BaeR is the response regulator of a two-component signalling system in Enterobacteriaceae.

Target sequence: MTISVSPTARVRVVARVKTILRRCKPQRDLQALDAESPLIVDEGRFQASWRDKLLDLTPAEFRLLKTLSQEPGKVFSREQLLNHLYDDYRVVTDRTIDSHIKNLRRKLESLDAEQSFIRAVYGVGYRWEADACRLA

Starting binder, a 71-residue minibinder: SRRERRRIARIILRQYSDTLFGLQYLLDNVNDLLRSASGGERRELERIKREIDAALDRTDADRNRFHRAVQ

Backbone model:
């Protein structure tokens, strides 16, 4: 009998190989979380920059950027994003989350056309696809 | 009634917002295809992307005009 009879045993071997390979990965990933993230968000100044280029954001766009980029990969519903604007910051806007996202995308794309920043997830909402922000 | 007009207006505004979301979803799909496209396929996808961008602007402007009209 070969050891491949159990799919669970094969999954554990593959998981161990991936763990070893991750440990051989350059520490750049850890430094990107702490010091090398290309996205800097400065809440005190309501300013954000991508690769040292300032983004000219409205208050709503800044708050959406901060909310999304703090949790890369998390899908926020449009209602969740709206609630973050109203509940935490009392931003008065006319329910244009999708309009704010459109404008934010274009400002980000103007700085780096090759980077995917925000993704619309069908039937669910929006998520951040780039590196997590570094809070200044 | 005023309540009925406000309810209908909210439905229409939601439809505009849903259109904006759908266009952004389509834009993401076009951008995915552009990453591996070349030649004539790439040129056609870039044309479609420009059309989606224009539709985003028109939809956003129409929504804002409608919102002002119903306030």
């Amino acid at each position: 009998m070969t050891i491949s009879v159990s799919p669970t045993a094969r999954v554990r071997v593959v998981a161990r190989v991936k763990t070893i390979l991750r440990r051989c990965k350059p520490q750049r990933d850890l430094q990107a979380l702490d010091a090398e993230s290309p996205l800097i968000v400065d809440e005190g100044r309501f300013q954000a920059s991508w690769r040292d280029k300032l983004l000219d954001l409205t208050p709503a766009e800044f708050r959406l950027l901060k909310t999304l980029s703090q949790e890369p990969g998390k899908v926020f519903s449009r209602e969740q994003l709206l609630n973050h604007l109203y509940d935490d910051y009392r931003v008065v806007t006319d329910r244009t989350i999708d309009s704010h996202i459109k404008n934010l995308r274009r400002k980000l794309e103007s700085l780096d056309a090759e980077q995917s920043f925000i993704r619309a997830v069908y039937g669910v909402g929006y998520r951040w696809e780039a590196d997590a922000c570094r809070l200044a | 009634s005023r309540r009925e007009r406000r309810r209908i207006a909210r439905i229409i505004l939601r439809q505009y917002s849903d259109t904006l979301f759908g266009l952004q979803y389509l834009l993401d799909n076009v951008n995915d295809l552009l990453r591996s496209a070349s030649g004539g396929e790439r040129r056609e996808l870039e044309r479609i992307k420009r059309e989606i961008d224009a539709a985003l602007d028109r939809t956003d402007a129409d929504r804002n005009r409608f919102h002002r009209a119903v306030q």

The target site combined helical residues (R78, D98, S99, K102, R105, R106, E109), strand residues (R119, A120, G125, Y126) and loops (D94 to T96, Y122, G123). The binder faced it with helix 1, including positions 17 to 35, and helix 2, including 49 to 67. All structures and binding outcomes here were computed, and none was tested experimentally. Below, mutated positions belong to the binder and their contact partners to the target.

## Variant 1: L27E

Put simply, L27E was predicted to make the binder hold the target more tightly. L27, in helix 1, had no stable contact, and the glutamate merely sat near the similarly charged E109, so the contacts did not explain the gain. This variant became the incumbent.

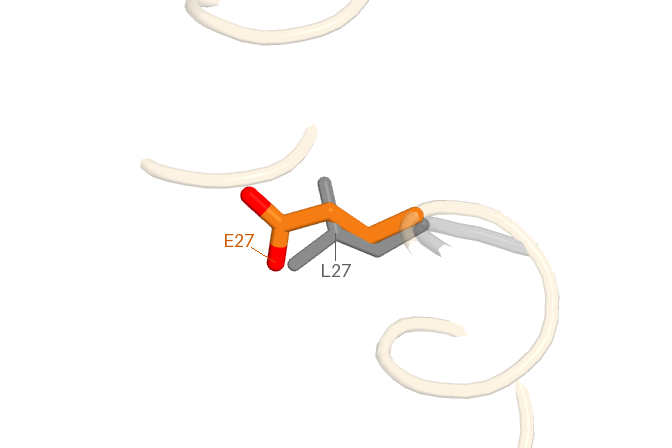
L27E, with no target residue near enough to draw; close-ups show old side chains in gray, new ones in orange and target residues in blue. In every panel, a dashed line is a polar contact in that particular model; the text goes by what most predictions agree on, which may be fewer bonds.

## Variant 2: D18W+F21G+Q24W+D28L

In predicted binding, D18W+F21G+Q24W+D28L was far inferior to the incumbent, and no reliable binding pose emerged. The mutations removed salt-bridge partners for R78 and R105, the ring lying against Y122 and Y126, and the hydrogen-bonding amide of Q24. No single change could be blamed.

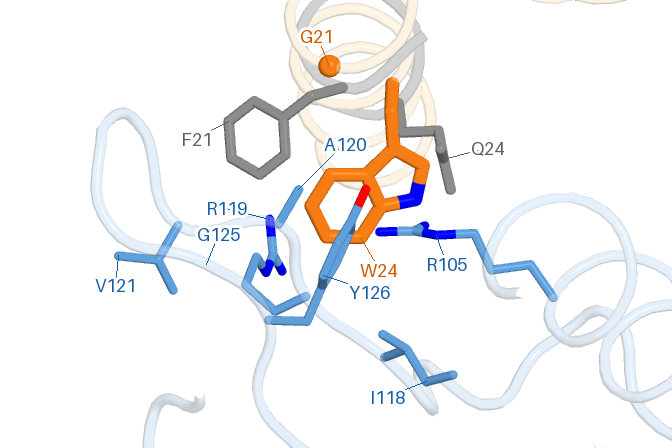
Q24W and F21G, overlaid on the earlier pose, near target R105, A120 and Y126.

## Variant 3: F21R+D60E

The computed verdict on F21R+D60E was greatly reduced binding, again without a trustworthy pose. Arginine put positive charge where F21 had touched R78, while glutamate lengthened the helix 2 acid that paired with R95 and K102. Either could have disrupted the fit.

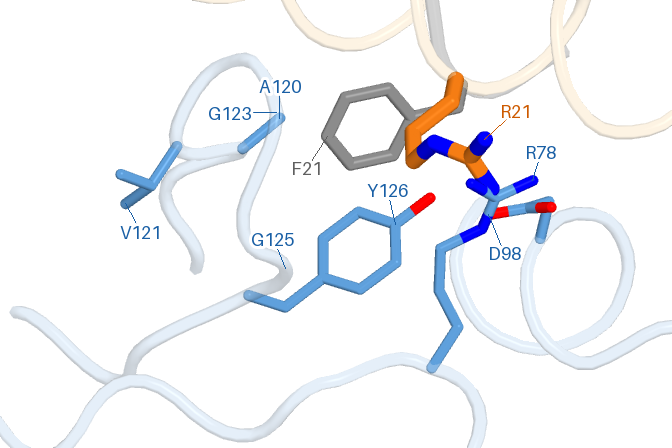
F21R, overlaid on the earlier pose, near target R78, A120 and Y126.

## Variant 4: Q24E+K49D

Q24E+K49D was predicted to be highly detrimental to binding. E24 formed a salt bridge with R105 but lost the hydrogen bonds to Y126 and the D98 backbone, probably because a carboxylate cannot donate them. D49 gave up the lysine's salt bridge with E109.

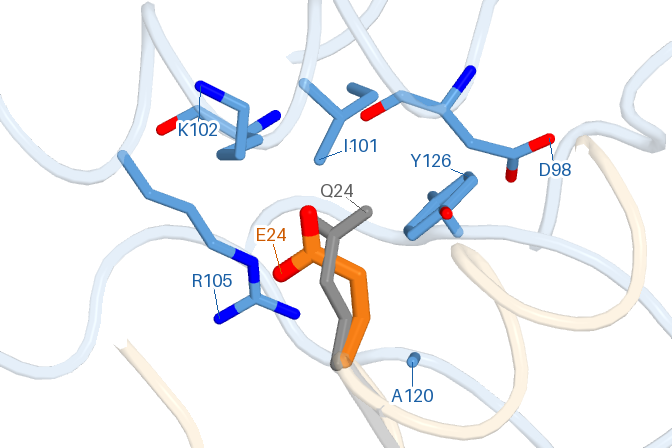
Q24E near target D98, K102, R105 and Y126, with the old binder overlaid on the new pose.

## Variant 5: D53N+R63T

In silico, D53N+R63T raised affinity. Both helix 2 mutations removed contacts: N53 kept a backbone hydrogen bond with R106 but not the salt bridge, and T63 no longer reached D94 or T96. The contacts left the gain unexplained, and the pair was carried forward.

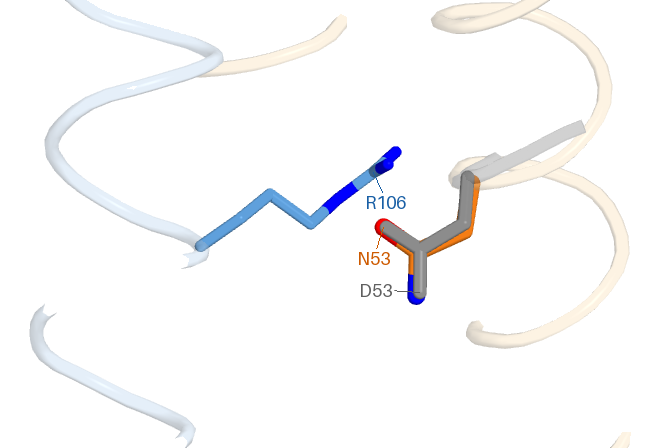
D53N beside target R106.

## Variant 6: Q24L

Q24L left the modelled grip on the target about as before. Leucine traded the amide's hydrogen bonds for nonpolar contact with K102, R105 and Y126, and the binder's E27 paired with R105. Long lysine and arginine side chains offer hydrocarbon surface, which may have compensated. The incumbent stayed.

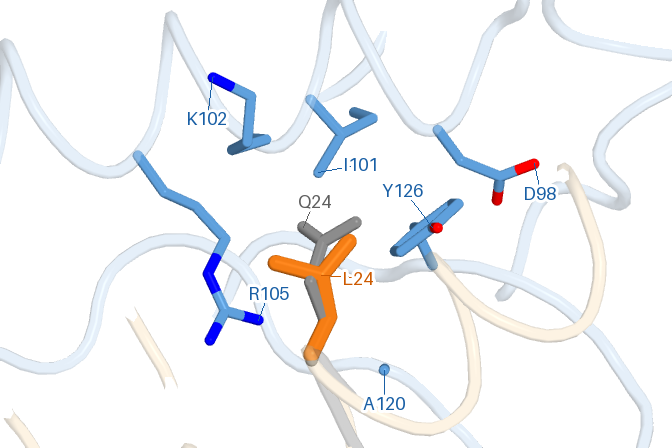
Q24L among target K102, R105 and Y126.

## Variant 7: F21H+D32N

In predicted binding, F21H+D32N was on par with the incumbent and was not kept. Histidine preserved most of the ring contacts and hydrogen-bonded to Y126 and the backbones of V121 and G123. N32 lost the salt bridge to R119, so a gain and a loss may have cancelled.

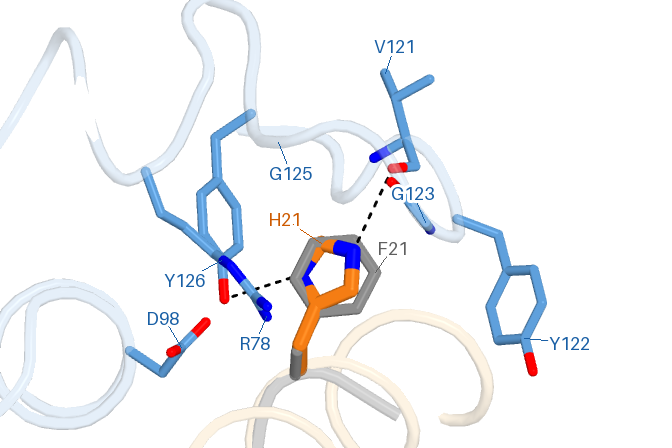
F21H near target R78, V121, G123 and Y126.

## Variant 8: S17R+D28E

The computed verdict on S17R+D28E was much weaker binding. R17 lost the serine's contacts with T96 and D98 and brought positive charge near R78. E28 still engaged R105, R119 and the A120 backbone, though its extra length may have strained the fit.

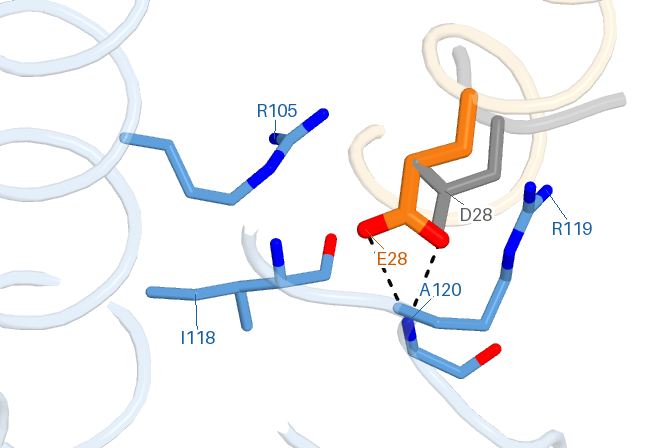
D28E near target R105, R119 and A120.

## Variant 9: F21L+D28P+L56A+D60E

F21L+D28P+L56A+D60E was predicted to be severely detrimental, and no dependable pose was found. Proline removed the acid facing R105 and probably distorted helix 1. The other mutations altered side chains resting against Y126 and K102, so the causes could not be separated.

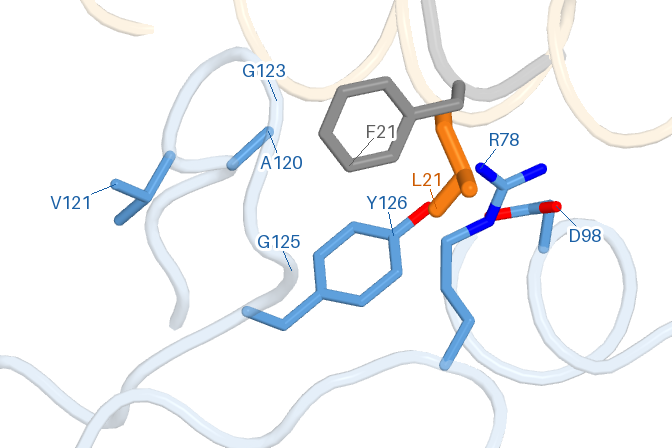
F21L, overlaid on the earlier pose, near target R78, A120 and Y126.

## Variant 10: N64Q

In silico, N64Q did not appreciably alter affinity. N64, in helix 2, had only grazed R95, whereas the longer glutamine lay against it and formed a hydrogen bond. Such a bond competes with water, perhaps explaining the lack of benefit. The incumbent stayed.

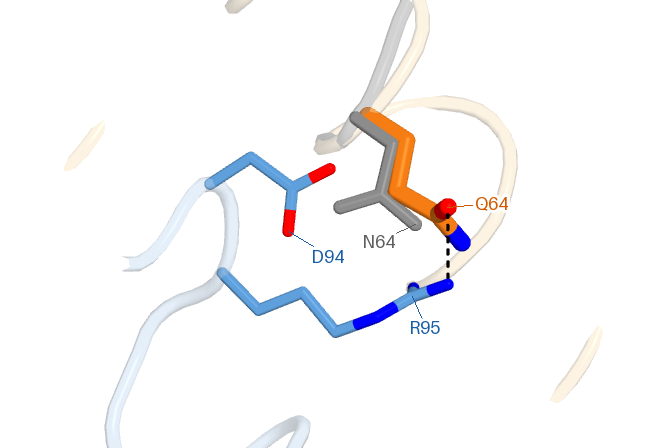
N64Q beside target D94 and R95.

## Variant 11: Q24F+N64T

Put simply, Q24F+N64T left predicted binding much as it was. F24 replaced hydrogen bonds with packing against D98, I101, K102, R105 and Y126, again suggesting room for a nonpolar group. T64, like asparagine, hardly reached R95. Neither was retained.

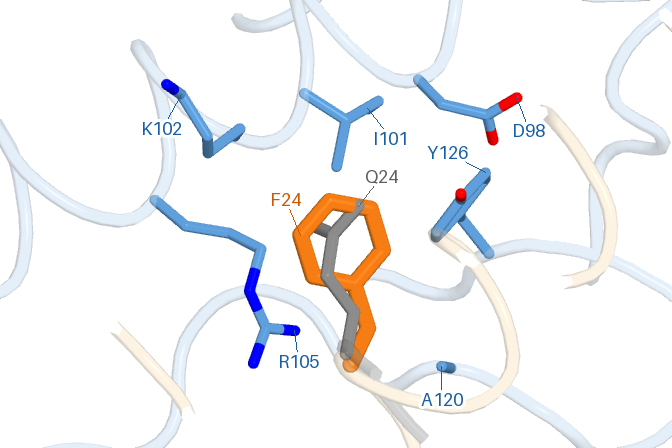
Q24F among target I101, K102, R105 and Y126.

## Variant 12: D18E+H67N

In modelled binding, D18E+H67N roughly matched the incumbent without replacing it. E18 maintained the salt bridge with R78, and N67 kept the hydrogen bond to the D94 backbone while losing the ring's packing. Preserving the polar interactions was apparently enough.

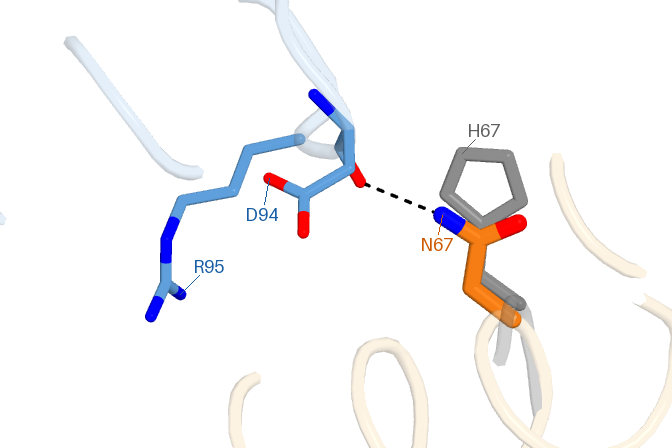
H67N beside target D94 and R95.

## Variant 13: D28V

The computed verdict on D28V was sharply reduced binding. Valine still touched R119 but could neither pair with R105 nor hydrogen-bond to the A120 backbone. The binder's K49 also lost E109, and a new bridge from its E27 to R105 did not compensate. This single mutation suggested that the aspartate anchored helix 1.

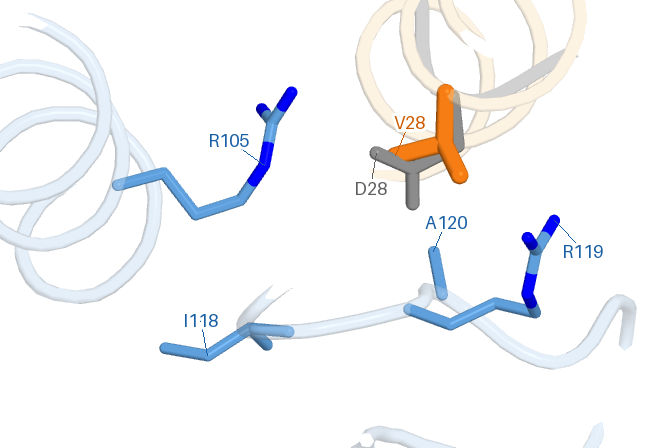
D28V near target R105, R119 and A120, with the old binder overlaid on the new pose.

## Variant 14: S17D+N53D

S17D+N53D was predicted to be detrimental to binding. D17 hydrogen-bonded to T96 but lost the bonds to R78 and D98, and its charge probably repelled D98. The restored D53 kept the backbone hydrogen bond with R106 without regaining a salt bridge.

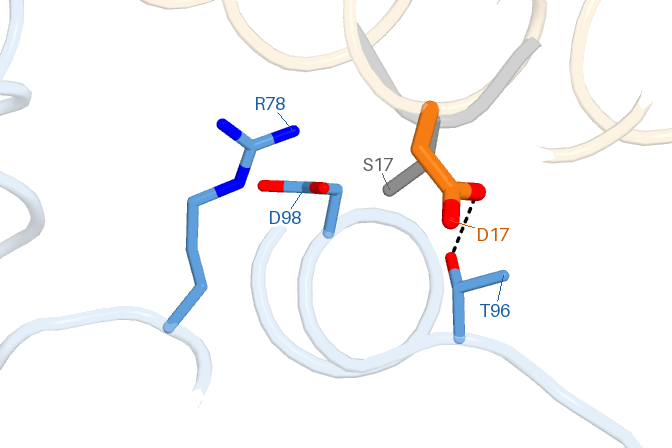
S17D near target R78, T96 and D98.

## Variant 15: S17A+F21M+Q24L+N64Q

In silico, S17A+F21M+Q24L+N64Q raised affinity, and all four mutations passed into the incumbent. A17 kept only a backbone hydrogen bond with R78, and flexible M21 nestled against R78, Y122 and Y126. L24 and Q64 repeated the contacts they had made singly, when each was neutral. The gain therefore presumably came from A17, M21 or the combination.

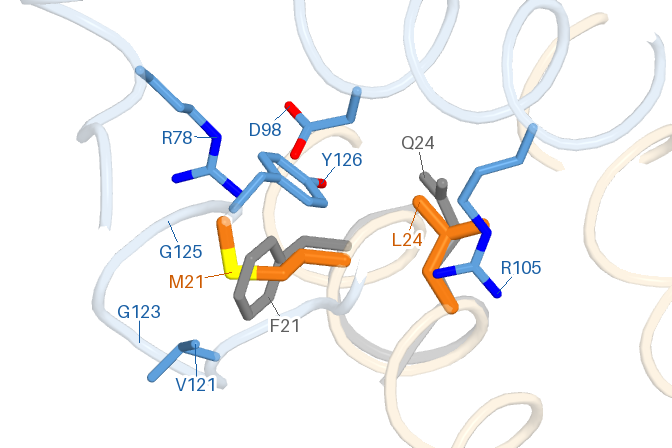
F21M and Q24L near target R78, D98, R105 and Y126.

## Variant 16: M21V

M21V was predicted to loosen the binder's hold. Valine touched the same R78, Y122 and Y126, so contact partners alone did not explain the loss. Its short, branched side chain may have filled the space less well, and it generally suits helices less than methionine does.

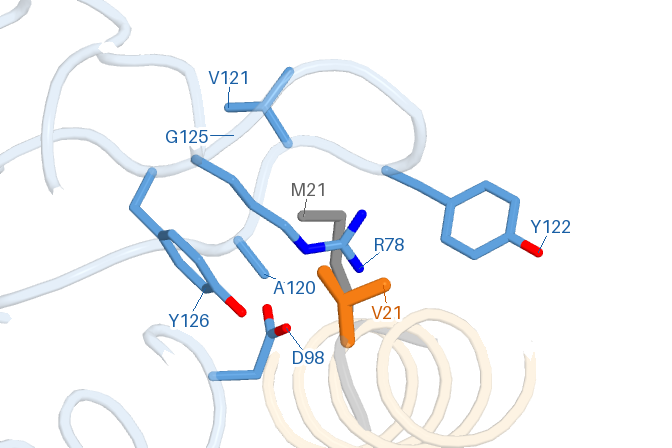
M21V near target R78, Y122 and Y126.

## Variant 17: L24Y+D57Y

In predicted binding, L24Y+D57Y was far inferior to the incumbent. Y24 packed broadly and hydrogen-bonded to the D98 and K102 backbones. Y57 lost the salt bridges to K102 and R106, and neighbouring helix 2 contacts also vanished. Since phenylalanine had been tolerated at 24, D57Y was the likelier cause, though it was not isolated.

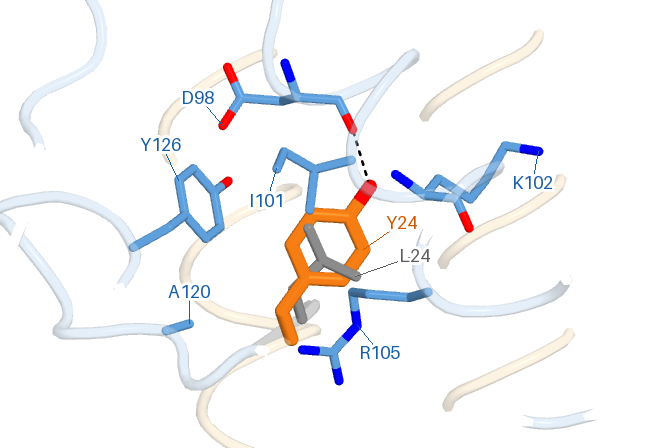
L24Y among target D98, K102, R105 and Y126.

## The best design and what the target wants

Variant 15 was the best overall, with a confidently modelled interface and far better predicted binding than the start. It carried S17A, F21M, Q24L, L27E, D53N, R63T and N64Q.

Final sequence: SRRERRRIARIILRQYADTLMGLLYLEDNVNDLLRSASGGERRELERIKREINAALDRTDADTQRFHRAVQ

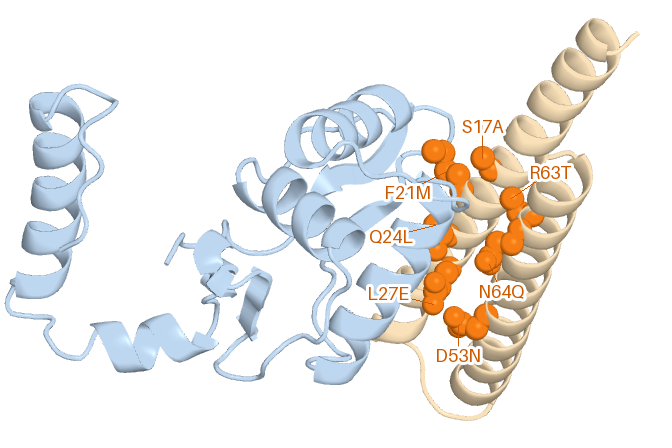
The final complex, with the target in pale blue, the binder in pale orange and side chains differing from the start as orange spheres.

The predictions favored a binder that met this largely basic site with acids around a nonpolar core. Aspartate at 28, engaging target R105 and the A120 backbone, had the clearest support: every variant replacing it fared far worse. The best design also kept D57 and D60 against K102 and an acid at 18 against R78, although these were changed only in combinations.

Position 21 suited methionine or a ring against target Y122 and Y126, while 24 accepted glutamine, leucine or phenylalanine. Small, uncharged residues appeared preferable at 17. Glutamate at 27 and the pairing of N53 with T63 helped for unclear reasons, and 64 and 67 were permissive. The predictions argued against replacing D28 or putting valine at 21 and, less certainly, against charge at 17, 21 or 24 and disturbing the acids at 57 and 60.